User: Which surface does my minibinder cover on this molecular chaperone from Aquitalea?

Target, possibly a single domain: MKAIISYFTLISIAGWVVPANADTSINGTRIIYPADKKEITFTVNNNGKKASLIQSWVDEGNPKDTPDNTTAPFILTPPISIIAPEKSQNIRVRYTGEIKLPTEKESLFWVNVLEIPQNIDAPNQLRIGLRTRIKFFFRPENLPIKPEDINKKLSWHIEKKTGNGKWVTSVKNNSPYYVTFSEINIKTKEINGMVDLAPQNSMIAPNSSTEYELKPYKSESKQGINFSIINDYGGQSSFTANTEE

Starting binder: MIRVRVEPGKKKDGIYTPTVYITTPDGGEQILLIRLINLPKEQPVRLKAASGKILRLRQTSDSVEVSQ

The predicted pose of the binder on its target:
Amino acid sequence: MKAIISYFTLISIAGWVVPANADTSINGTRIIYPADKKEITFTVNNNGKKASLIQSWVDEGNPKDTPDNTTAPFILTPPISIIAPEKSQNIRVRYTGEIKLPTEKESLFWVNVLEIPQNIDAPNQLRIGLRTRIKFFFRPENLPIKPEDINKKLSWHIEKKTGNGKWVTSVKNNSPYYVTFSEINIKTKEINGMVDLAPQNSMIAPNSSTEYELKPYKSESKQGINFSIINDYGGQSSFTANTEE
Amino acid sequence: MIRVRVEPGKKKDGIYTPTVYITTPDGGEQILLIRLINLPKEQPVRLKAASGKILRLRQTSDSVEVSQ
Repeated sequence: MKAIISYFTLISIAGWVVPANADTSINGTRIIYPADKKEITFTVNNNGKKASLIQSWVDEGNPKDTPDNTTAPFILTPPISIIAPEKSQNIRVRYTGEIKLPTEKESLFWVNVLEIPQNIDAPNQLRIGLRTRIKFFFRPENLPIKPEDINKKLSWHIEKKTGNGKWVTSVKNNSPYYVTFSEINIKTKEINGMVDLAPQNSMIAPNSSTEYELKPYKSESKQGINFSIINDYGGQSSFTANTEE
Repeated sequence: MIRVRVEPGKKKDGIYTPTVYITTPDGGEQILLIRLINLPKEQPVRLKAASGKILRLRQTSDSVEVSQ
């Protein structure tokens, strides 16, 4: 008797446990903290029909770090809050100065927002917490170039490896900013190819280099190195660079 | 492009705790902290990332399958 009712209840609950989403979101895909500001804010929205309990913190790049053991020099206020349905929470971020950060280049951190699953009278069949991590750049004042000119500080080199015959491109980021690529397509007389960008290899730290393998790719791109970077607003900025070698 | 990686938690005390890492082309990351006992194998759970992408999760015998 109970087994049949339990099965239909589980099937109905499984259909109901198709939560359309985690209902919280952060405005924007990255946060810029200008070093001359005493604090900044970012916004967490609750787009759902239920209250959301959230916890926010900054980590230094290890996703295993917890709010209790992070050493990032920022205070978030409030660190825990309940956001009513269809409402938002502004979270203030203040650099503590406890750790001196470089003044000549950006420093990378990660903002975390955890939506804590509510455990009230819910079946133990399925619970989903959502942790959203976005890039957080501490940006010194008076850097020698503007963010919109980052493309002018990228140095490109394309070569065919003698050992395996594969085409590679290397890029040096000569800017004081972190650079995240969303697209790299290269067209020369000898190759028409692209880079298979992954999240772990798409970002280059200030004054750093990386090397990418080129995959054959037919495109109608212009001659040269056609690339896009993620700008401060989370959009793409597209450029063409000339090949140097 | 959206990249997905699953750490399939082992069953402990009748509960599976897989972790799903979702990385978006904008460089963000979403981490799904999942706690489940038994889902129907043929009924995916729909998840909406902050980017608006929808992912489907299906429990297998010892792991969680992810599809777009």

Expert: It covers the edge of the target strand from Q125 to R133, pairing with it through its own third strand, and reaches the target loops around T29 and P199. All structures and outcomes here are computed predictions, with nothing measured experimentally.

User: Taking the best design so far as the baseline, what does N38->D do?

Expert: Loop residue N38 grazes target Q125. The change is predicted to be tolerated, without benefit. Aspartate finds no lasting partner, and there is probably little to lose.

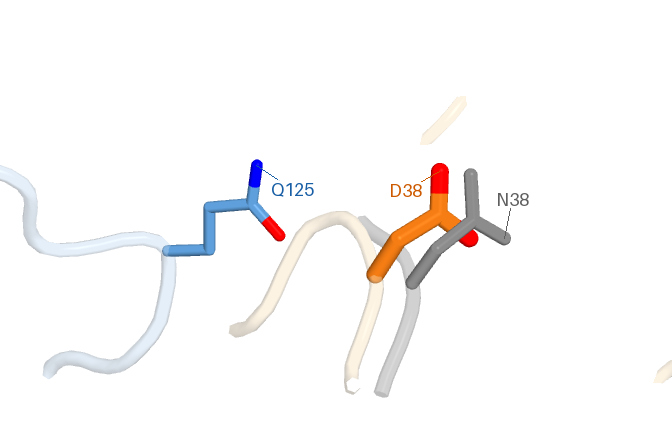
N38->D near target Q125, with the old side chain gray, the new one orange and target residues blue. Dashes in these pictures mark polar contacts in a single prediction; the discussion ignores those that don't recur across predictions.

User: What about T23->F with I31->D?

Expert: T23 rests on target P199, while I31 lies against target R131 and pairs with its backbone. This candidate is a poorer predicted binder and has no reliable pose. Aspartate suits strands poorly, though either change could be responsible.

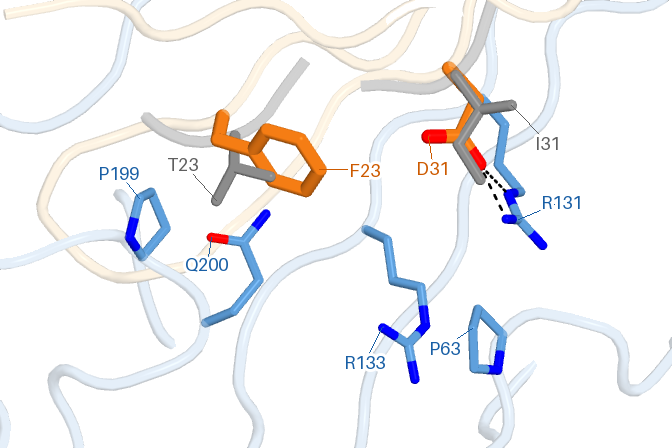
I31->D and T23->F with target R131, R133 and P199.

User: And R3->K with E29->P?

Expert: R3 forms a salt bridge with target D196 and contacts L197 through P199; E29 holds target R133 by backbone and charge. The pair is predicted to be damaging. Placement becomes uncertain, perhaps through lysine's shorter reach or proline's missing amide hydrogen.

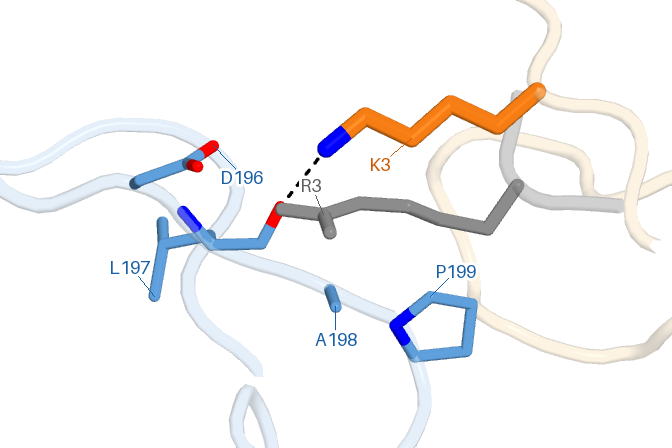
R3->K with target D196 through P199.

User: G27->Q with L33->D?

Expert: G27 skims target W110 and K135, and L33 covers target G129, pairing with its backbone. The result is a poorer predicted binder that cannot be placed confidently. Burying a charge where leucine sits may be costly, but that change is not isolated.

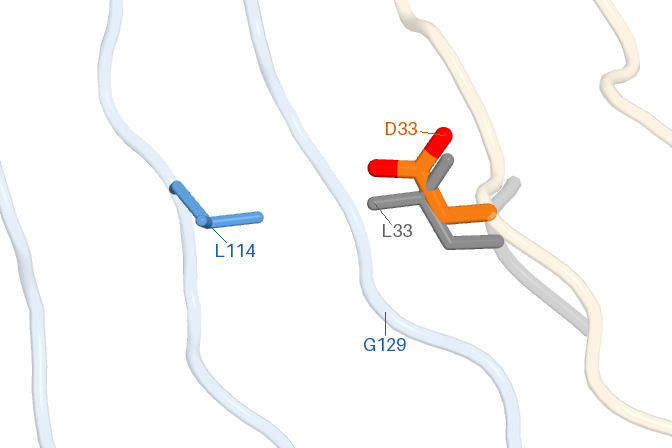
L33->D with target L114 and G129.

User: How does Q59->I fare?

Expert: Q59, on the fifth strand, has no stable target contact. Replacing it is predicted to be strongly advantageous, and this becomes the baseline. Isoleucine lightly meets target L126 and I128, and the binder shifts. Binder D26 gains hydrogen bonds to target T29 and K135 and trades its backbone bond to target R30 for a salt bridge, while binder E7 loses target K64. A nonpolar side chain plausibly seats better beside this hydrophobic patch.

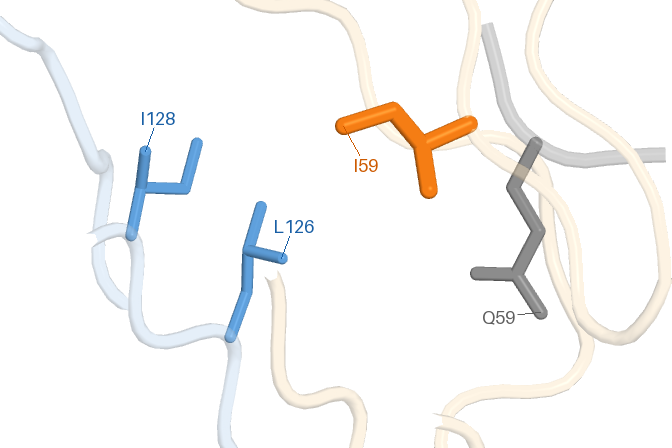
Q59->I with target L126 and I128.

User: Q30->S with V45->Y?

Expert: Q30 leans on target T132, and V45 on target I128. Together the changes are predicted to be damaging. Serine makes only glancing contacts, tyrosine stays on I128, and binder D26 loses its bond to target T29. Either thinner packing or added bulk could be the cause.

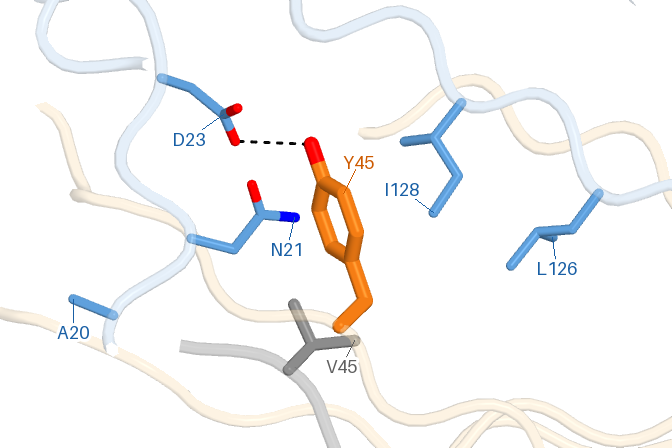
V45->Y with target L126 and I128.

User: What of L36->A with P44->I?

Expert: L36 sits against target L126; P44, on the fourth strand, has no lasting target partner. This is a far better predicted binder, so both changes enter the baseline. Alanine only brushes target Q125 and L126, and isoleucine stays off the interface. The contacts do not explain the gain, though relieved crowding or a more regular strand might.

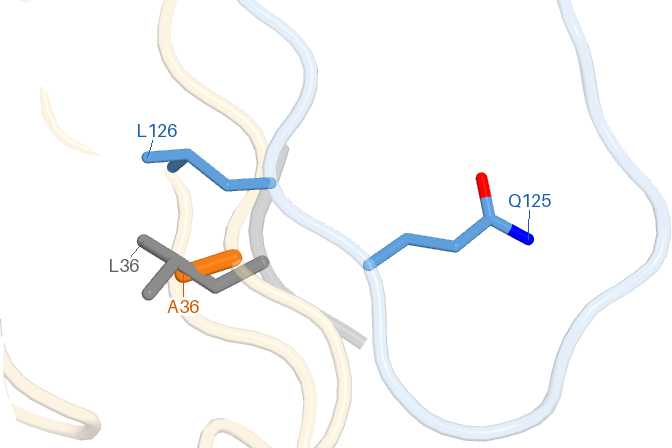
L36->A with target Q125 and L126.

User: D26->I?

Expert: This loop aspartate bonds to target T29, R30 and K135 and rests on I230. Its replacement is predicted to be tolerated, leaving the baseline unchanged. Isoleucine loses the salt bridges but keeps I230 and bonds to T29 through its backbone, so the charge seems dispensable.

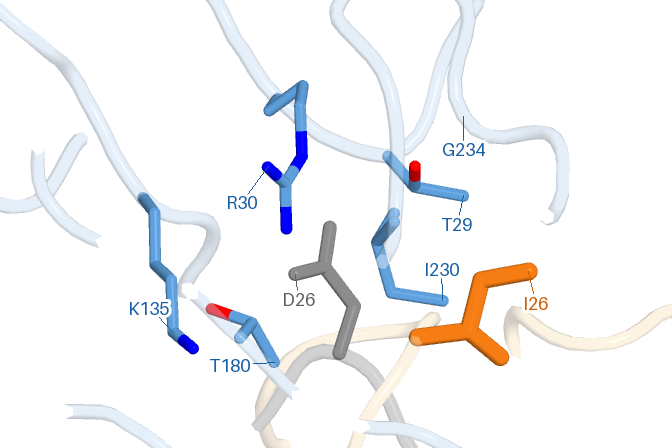
D26->I with target T29, R30, K135 and I230.

User: I34->K with R35->G?

Expert: I34 lightly contacts target L126 through I128, and R35 pairs with and lies along target R127 despite their like charges. The combination is predicted to be severely damaging. Both new residues hardly reach the target, and backbone pairing with target R127 and Q125 disappears. Flexible glycine may loosen the strand, with lysine possibly contributing.

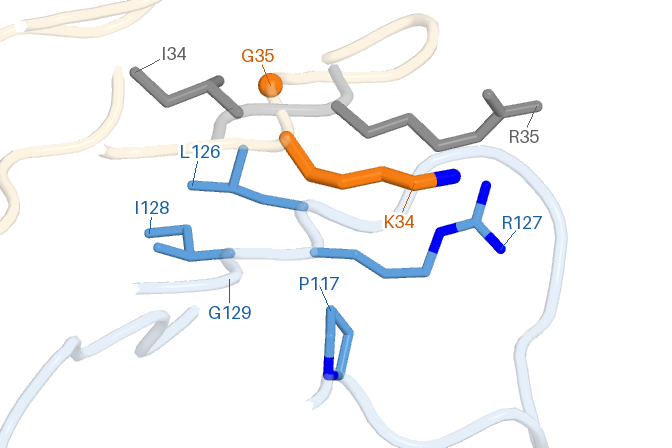
R35->G and I34->K with target L126 through G129.

User: E29->P with L33->P?

Expert: These residues pair with the backbone at target R133 and G129. The candidate is a much poorer predicted binder. Each proline keeps a backbone bond, but the pose moves, and binder R3 and D26 lose bonds to target L197 and K135, respectively. Proline can accept a backbone hydrogen bond but cannot donate one, which probably strains the pairing.

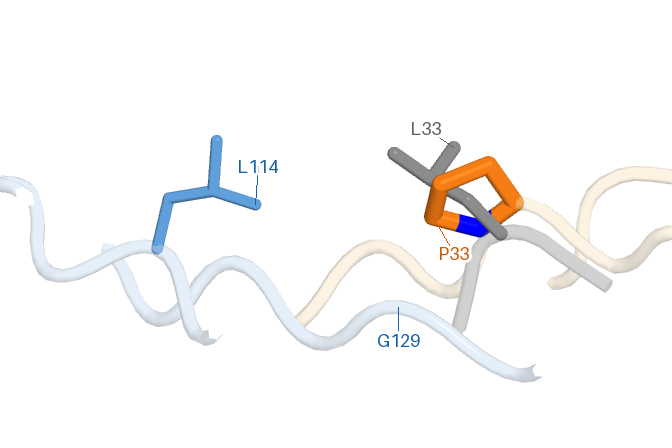
L33->P with target L114 and G129.

User: What happens with I37->L?

Expert: I37 meets target Q125 through backbone and side chain. Leucine is predicted to be tolerated, with no advantage. It keeps both contacts and adds target P123, as seems reasonable for a conservative swap.

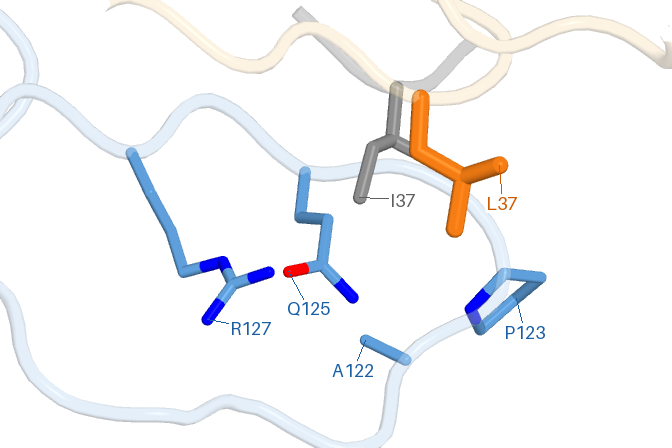
I37->L with target P123 and Q125.

User: And T23->K with I37->S?

Expert: T23 touches target P199, and I37 target Q125. Predicted binding is about level, so the baseline stands. Lysine still rests on P199, while serine gives up packing but retains the backbone bond, apparently the more important contact.

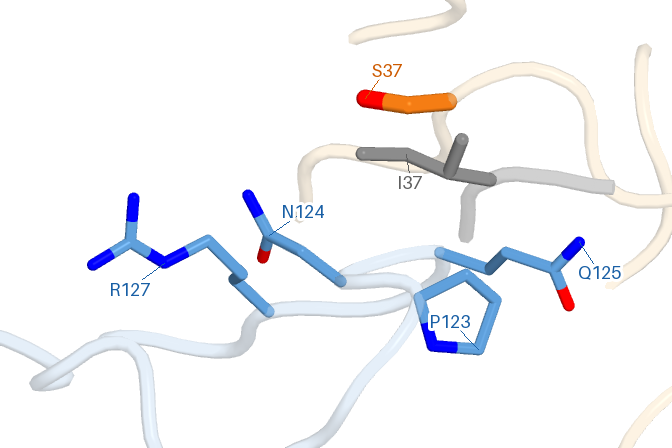
I37->S with target P123, N124 and Q125.

User: R46->Y with L47->F?

Expert: On the fourth strand, R46 has no persistent contact and L47 touches target A22. The pair is predicted to be advantageous and joins the baseline. Tyrosine grazes target T9, and phenylalanine settles on target L130, which binder L32 releases. The aromatic ring may cover that hydrophobic spot better, although neither change can take sole credit.

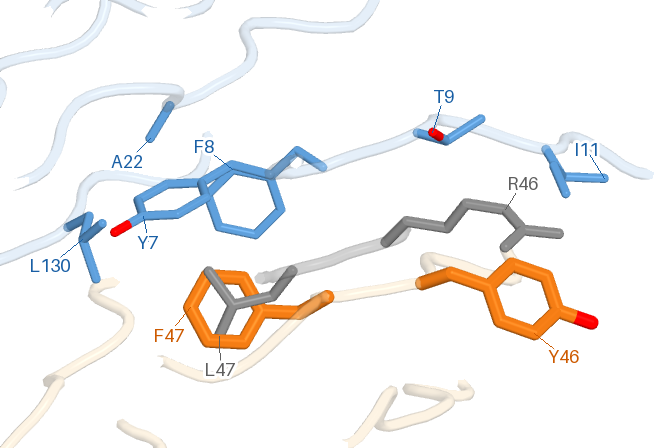
L47->F and R46->Y with target T9, A22 and L130.

User: L32->A?

Expert: L32 presses against target I128. Shortening it is predicted to be damaging. Alanine scarcely reaches target I128 and G129, probably leaving a gap in the hydrophobic packing.

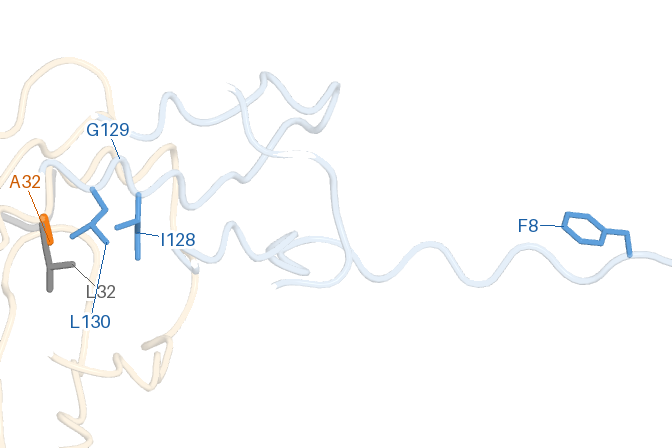
L32->A with target I128, G129 and L130.

User: How about T23->W?

Expert: T23, on the second strand, lies against target P199. Tryptophan gives a comparable predicted binder and is not kept. It spreads over target L197 through P199 and S202, but binder D26 loses its salt bridge with target R30, perhaps offsetting the added surface.

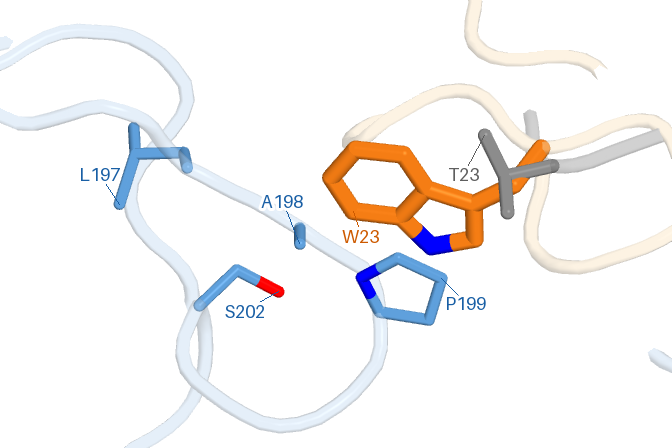
T23->W with target L197, A198, P199 and S202.

User: R3->F with G27->Y?

Expert: R3 bonds to target D196 and L197, while G27 skims target W110, K135 and P199. These changes are predicted to be tolerated, without gain. Phenylalanine loses those bonds but stays on target A198 and P199, and tyrosine reaches target T29, T132 and I134. New packing may compensate for the lost polar contacts.

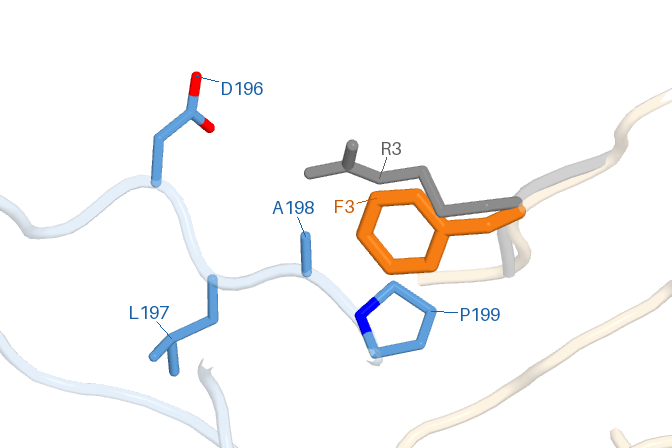
R3->F with target D196 through P199.

User: I37->F?

Expert: I37 pairs with and leans on target Q125. The candidate is neither a better nor a poorer predicted binder. Phenylalanine adds target R127 and, like leucine and serine, preserves the backbone bond, suggesting that the side chain matters little here.

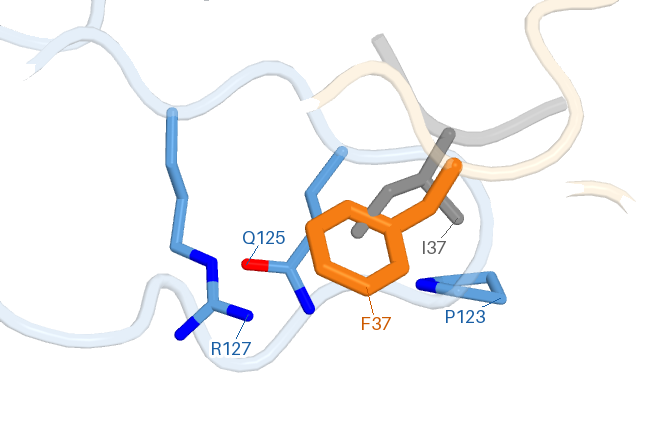
I37->F with target P123, Q125 and R127.

User: T23->W with D26->W?

Expert: T23 contacts target P199, and D26 target T29, R30, K135 and I230. The pair is predicted to be tolerated, so the baseline holds. Binder W23 stays on P199, while W26 lies on T29 and I230 and bonds to R30 through its backbone. Both sites appear roomy.

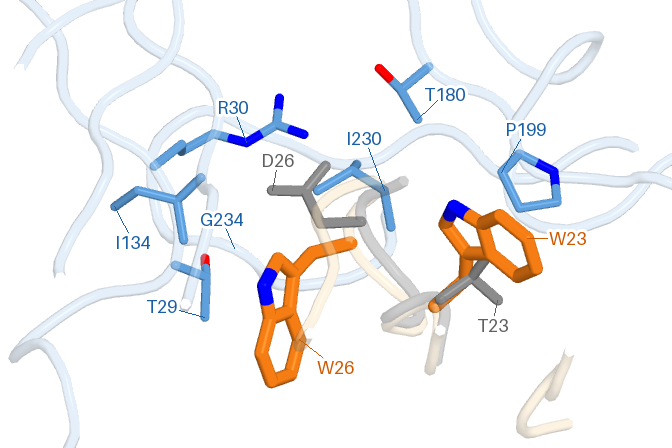
D26->W and T23->W with target T29, R30, P199 and I230.

User: Which design ranks highest overall?

Expert: The one carrying Q59->I, L36->A, P44->I, R46->Y and L47->F, a far better predicted binder than the start, with a confidently modelled interface.

Its sequence: MIRVRVEPGKKKDGIYTPTVYITTPDGGEQILLIRAINLPKEQIVYFKAASGKILRLRITSDSVEVSQ

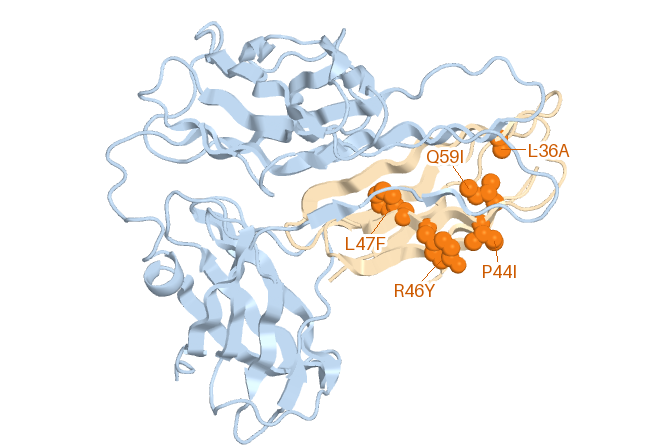
The final complex, with the target pale blue, the binder pale orange and side chains differing from the start as orange spheres.

User: What does this target want from a binder?

Expert: The predictions favor an unbroken strand whose positions 29, 31, 33, 35 and 37 pair with the backbone of target R133, R131, G129, R127 and Q125. Alongside it, they favor nonpolar cover for the target's hydrophobic row: binder I59 on target L126, binder L32, I34 and V45 on target I128, and binder F47 on target L130. Among these, single changes support only I59 and L32. Binder A36 and I44 are favored as a pair, as are Y46 and F47.

Binder positions 3, 23 and 26 meet the flanking loops and, like 37, accept polar or nonpolar side chains. The predictions argue against shrinking binder L32, against combining S30 with Y45 and, judging from paired changes, against introducing proline, glycine or aspartate along the pairing strand.